Student: The target is the lactose/cellobiose-specific IIA subunit of the PTS system from Bacillota.

Target sequence: MEELQRTAFEIIASVGEAKTYYMNAVKLAKEGNITEARETIGQGNEVFAKAHEHHFSCIQREAEGEQLPFSILFIHAEDQLLSTEIMRDMAVQLSDVYEELNRLKEE

Starting binder: DRRRRVLREAAREVRELRRRQVAIHPRYVRRFRRALGTGEGPEEVRELLRIEDPFFAFDLEFFAEMAEELEALAR

Tutor: All structures and effects on binding here are computed predictions, not measurements.

Student: What does Q21K+Y28E do?

Tutor: Predicted affinity decreases. In the binder's first helix, Q21 hydrogen-bonds to the target's S83 and touches I86, while Y28 rests against H76 and D79. The new design has no reliable placement on the target. Lysine may fit the serine poorly, and glutamate could repel D79. We keep the starting design.

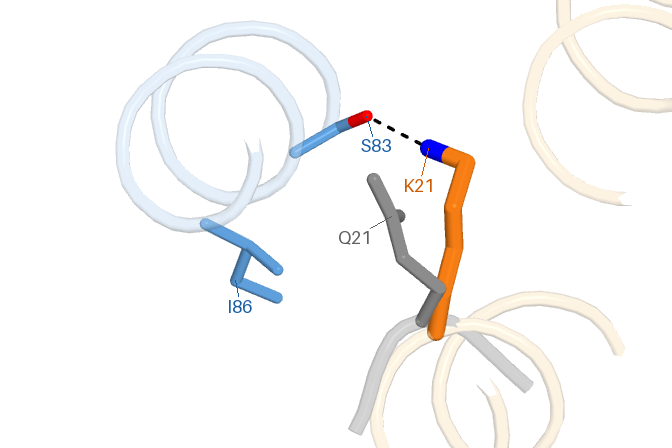
Q21K beside the target's S83 and I86, with the old side chain gray, the new one orange and target residues blue. Dashes in these pictures mark polar contacts in a single prediction; only those that persist from model to model count as bonds in the text.

Student: And E13D+V14R, in the same helix?

Tutor: Predicted affinity decreases, and the binding position becomes uncertain. E13 only grazes the target's Q93, but V14 sits against its L94. Putting a long, charged arginine on that hydrophobic spot is the likelier problem.

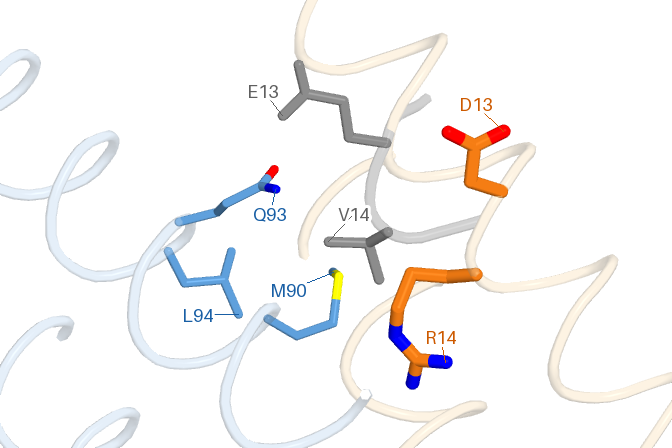
V14R and E13D near the target's M90, Q93 and L94.

Student: What about E9R+F55I?

Tutor: Predicted affinity increases, making this the best design so far. E9 has no lasting contact, whereas R9 forms a salt bridge with the target's E100. Position 55, in the second helix, makes no consistent contact either way. Elsewhere, the binder's L48 reaches the target's L73, and its D59 loses a hydrogen bond to S83. The new charge pair plausibly helps, though neither swap is tested alone.

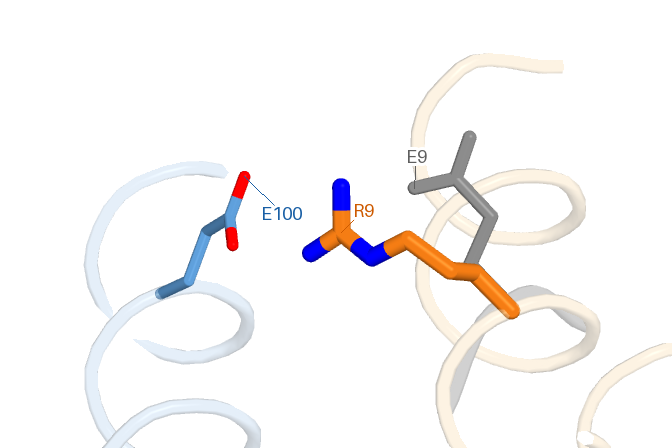
E9R beside the target's E100.

Student: Building on that, what happens with I24N+E52A?

Tutor: Predicted affinity decreases. I24 lies across the target's D79, L82 and S83, and E52, in the second helix, hydrogen-bonds to H76. Asparagine offers less hydrophobic surface and alanine cannot make that bond, but with no dependable model of the complex, either could be responsible.

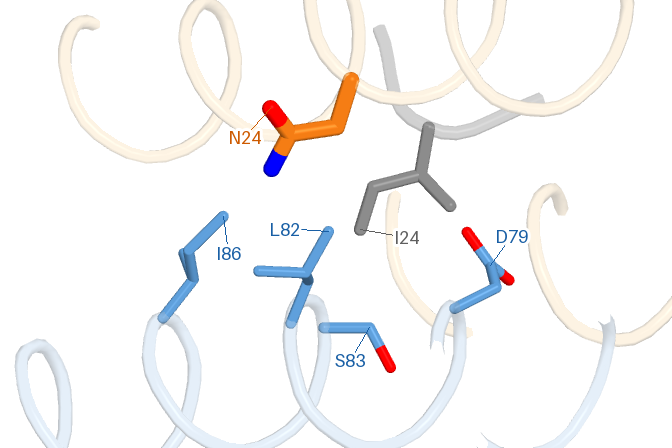
I24N among the target's D79, L82, S83 and I86.

Student: Suppose the pair is R27V+E52A?

Tutor: Predicted affinity decreases here too. Valine gives up R27's salt bridge to the target's D79, and A52 hardly reaches H76. The binder's R31 gains a salt bridge to E78, but its second helix loses contacts with V26 and M87. The cost may be spread over several places.

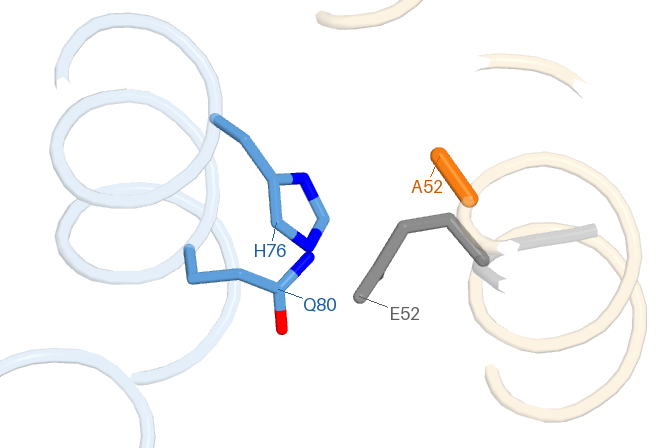
E52A near the target's H76 and Q80.

Student: How does R3L+E52D fare?

Tutor: Predicted affinity decreases sharply, with no clear binding position. R3, near the binder's N-terminus, leans on the target's L104. Leucine would seem to suit that neighbor, so the contact explains little. Aspartate keeps E52's charge but may be too short to reach H76.

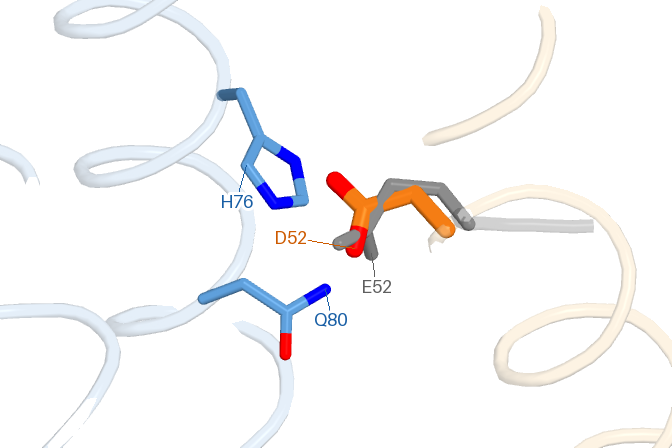
E52D laid onto the earlier design's pose, near the target's H76 and Q80.

Student: And R3L+R34Y?

Tutor: Again there is a large decrease in predicted affinity, and the placement is unresolved. R34, late in the first helix, has no regular target contact to lose. Both steep drops share R3L, which makes it a suspect. Arginine's charge might suit this acidic end of the target.

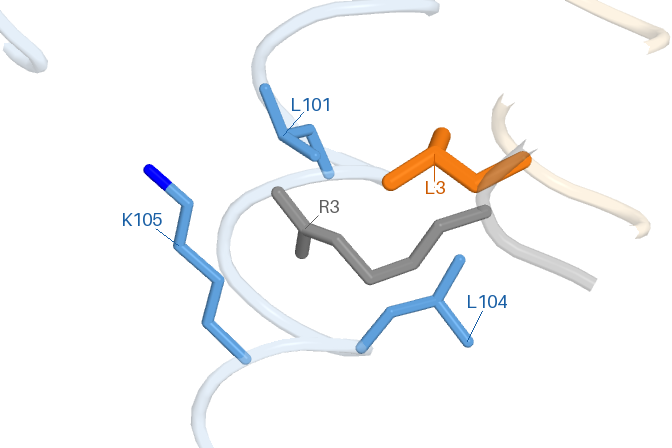
R3L near the target's L101, L104 and K105.

Student: What comes of R31A+F62A?

Tutor: A decrease in predicted affinity, without a trustworthy complex. R31 touches the target's I75 and forms a salt bridge with D79. F62, in the second helix, nestles among M23, V26, M87 and M90. Alanine can replace neither the charge nor the ring, and probably leaves that hydrophobic patch underfilled.

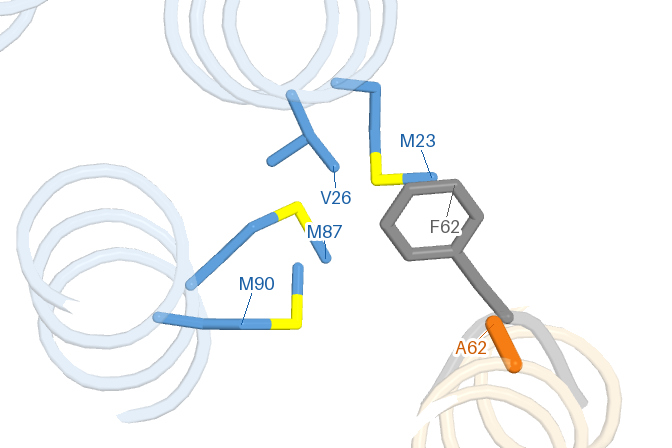
F62A amid the target's M23, V26, M87 and M90.

Student: What about R3W+L7V?

Tutor: Predicted affinity decreases, and the binder finds no settled position. Tryptophan removes the charge beside the target's L104, while valine shortens the side chain that meets L101. This fits a preference for arginine at position 3, although lost reach at 7 could also explain it.

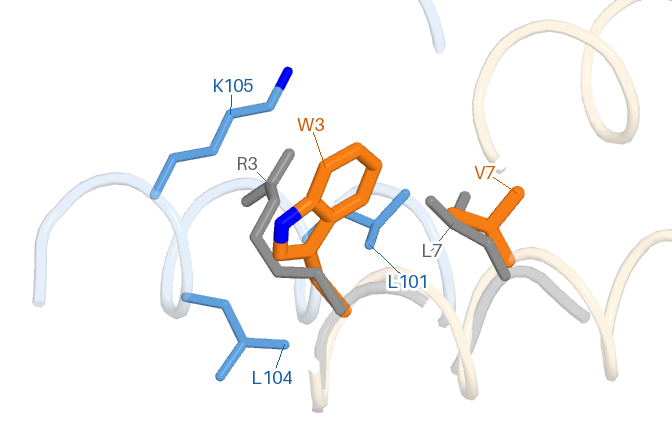
R3W and L7V near the target's L101, L104 and K105.

Student: How about R9H+R27M?

Tutor: This design decreases predicted affinity. R9 and R27 form salt bridges with the target's E100 and D79, respectively. Histidine is shorter and mostly uncharged, and methionine is neutral, so both pairings probably go, though the new placement is too uncertain to confirm it.

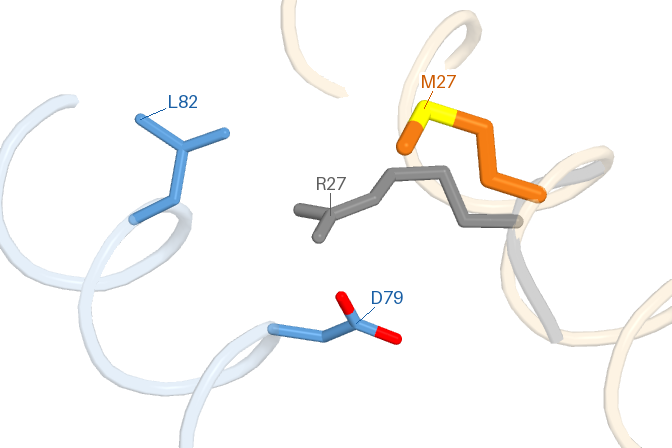
R27M beside the target's D79 and L82.

Student: And I24Q+R34A?

Tutor: Predicted affinity decreases, again with no convincing placement. R34 has no stable contact, while I24 covers the target's D79, L82 and S83. Both polar replacements at 24 come with a decrease, which suggests that this spot favors a hydrophobic side chain.

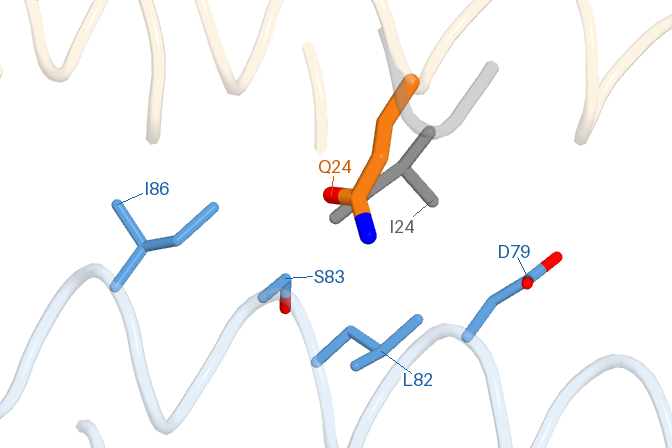
I24Q among the target's D79, L82, S83 and I86.

Student: What does E52A+F63L do?

Tutor: Predicted affinity increases, and this becomes the best design so far. In the second helix, L63 keeps F63's contacts with the target's M87 and M90 but lets go of I86. A52 gives up the hydrogen bond to H76. The binder's D59 regains its bond to S83, while F62 loses V26. Perhaps the smaller leucine lets the helix seat better. The H76 bond appears dispensable, so the earlier decreases with E52A may owe more to the accompanying swaps.

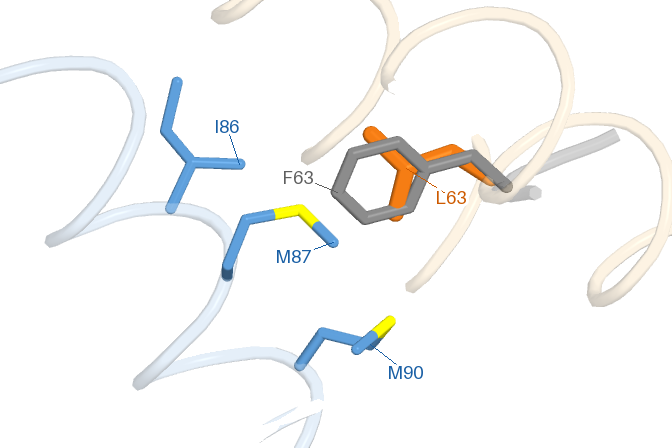
F63L beside the target's I86, M87 and M90.

Student: From there, what about A10Q+L70I?

Tutor: Predicted affinity decreases steeply, and no definite binding position emerges. A10 sits against the target's V97, where glutamine may be too large. L70, near the end of the second helix, just brushes L94 and Y98, and isoleucine's branching could disturb that fit.

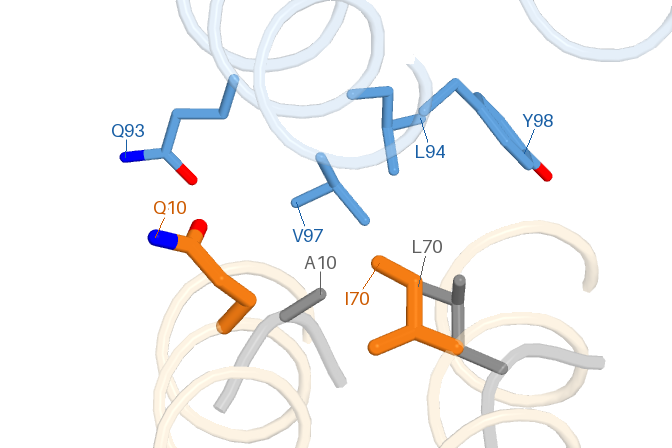
A10Q and L70I near the target's Q93, L94, V97 and Y98.

Student: And R27N+R31Y?

Tutor: Predicted affinity is essentially unchanged, so neither swap is kept. Both salt bridges to the target's D79 disappear, and the binder's F32 loses I72, but Y31 still lies against I75. Those bridges seem not to be essential here, or the tyrosine ring compensates. That cautions against blaming the earlier swaps at 27 and 31 on charge alone.

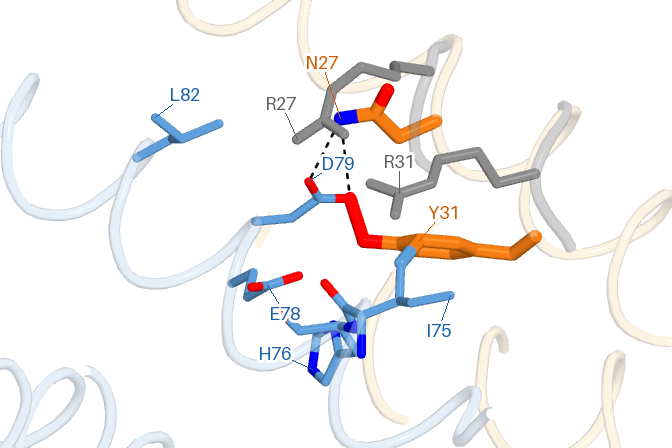
R31Y and R27N near the target's I75, H76, E78, D79 and L82.

Student: What happens with Q21L+L63N?

Tutor: Predicted affinity decreases markedly, leaving the complex ill-defined. Leucine cannot make Q21's hydrogen bond to the target's S83, and asparagine puts a polar group where L63 meets M87 and M90. Each looks mismatched to its surroundings, and their effects cannot be separated.

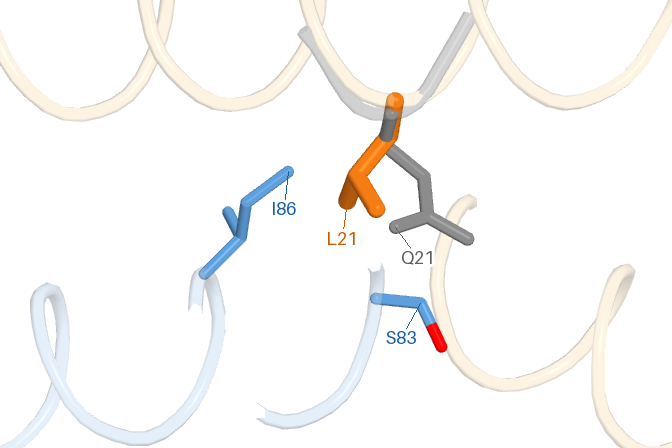
Q21L beside the target's S83 and I86.

Student: How does A10G+L48I turn out?

Tutor: It increases predicted affinity and takes over as the best design so far. G10 has only slight contact with the target's V97. In the second helix, L48 touches I72, whereas I48 reaches both I72 and L73. The binder's loop residue T38 now meets F70, and its L70 settles against Y98, though M66 loses V26. Isoleucine may fit that hydrophobic patch better, and glycine may allow a closer approach, but neither can take sole credit.

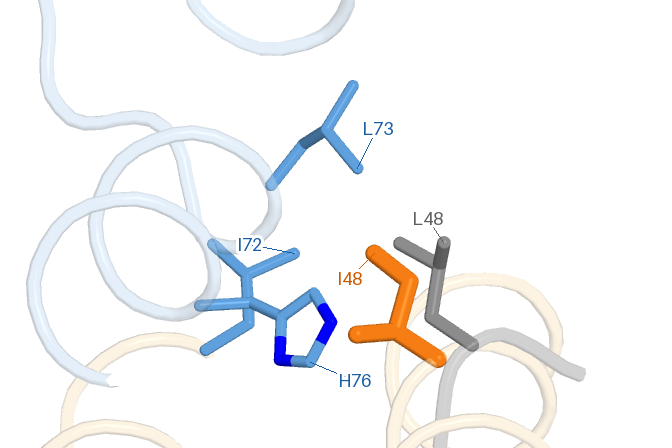
L48I near the target's I72, L73 and H76.

Student: With those in place, what about A52Q+F56N?

Tutor: Predicted affinity stays about level, and the swaps are not carried forward. Q52 makes fuller contact with the target's H76, as does the binder's Y28. N56 loses F56's faint contacts with H76, D79, Q80 and S83, and the binder gives up contacts at F70 and I72. The gains and losses may cancel.

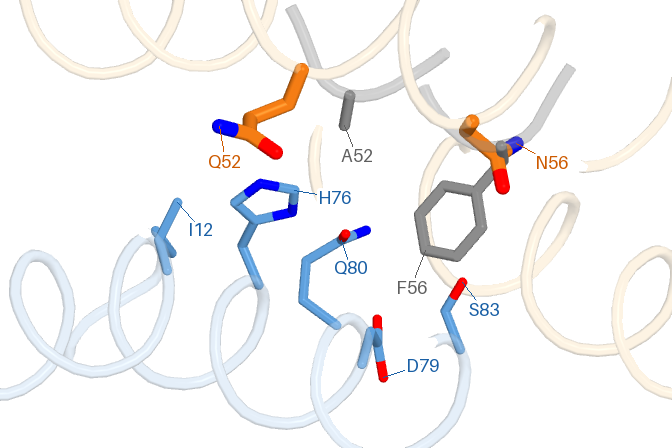
A52Q and F56N near the target's I12, H76, D79, Q80 and S83.

Student: And V6F+A35W?

Tutor: The result is a large decrease in predicted affinity. V6 touches the target's E100 and L101, while F6 trades L101 for V97. A35 tucks against F70 and I72, but W35 only skims I72. Although the binder's R3 gains L104, its R31 loses the D79 salt bridge, T38 loses F70 and L70 loses Y98. Bulky rings at both ends of the first helix probably push it out of position.

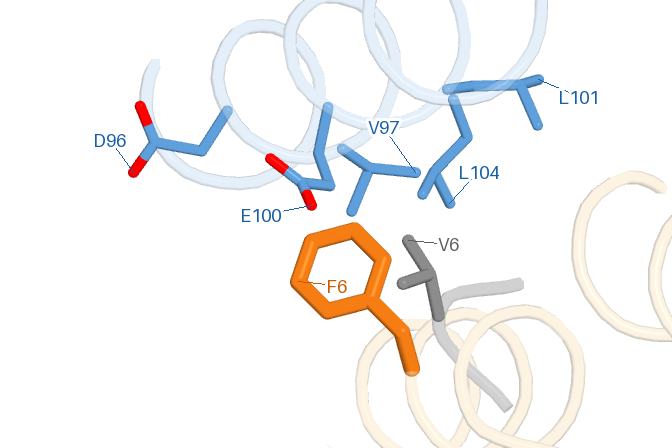
V6F near the target's D96, V97, E100, L101 and L104.

Student: Which design is best overall?

Tutor: The one carrying E9R+A10G+L48I+E52A+F55I+F63L. Its interface is confidently modelled, and its predicted affinity increases greatly over the start.

Final binder: DRRRRVLRRGAREVRELRRRQVAIHPRYVRRFRRALGTGEGPEEVREILRIADPIFAFDLEFLAEMAEELEALAR

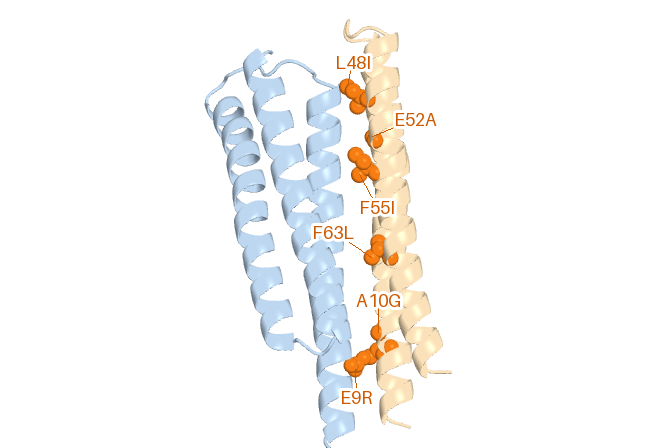
The whole final complex, with the target pale blue, the binder pale orange and side chains that differ from the start as orange spheres.

Student: So what does this target want from a binder?

Tutor: The predictions favor a long strip of well-fitted hydrophobic side chains, though paired swaps leave each position's role an inference. In the center, the binder's L17, F62 and L63 cover the target's patch of M23, I86, M87 and M90, with I24 against L82. At one end, the binder's V6, L7, V14, M66 and L70 cover L94, V97, Y98 and L101. At the other, its A35, T38 and I48 meet F70, I72 and L73.

Around that strip, the predictions favor complementary charges: arginines at binder positions 9 and 20 for the target's E100 and D89, and acids at 59 and 69 for K19 and K30. Glutamine at 21 supplies a hydrogen bond to S83. The hydrogen bond to H76 and the salt bridges to D79 appear optional.

They favor keeping arginine at 3 and small side chains at 10 and 35, while avoiding a large ring at 6, polar or charged residues at 14, 24 and 63, and the loss of bulk at 62.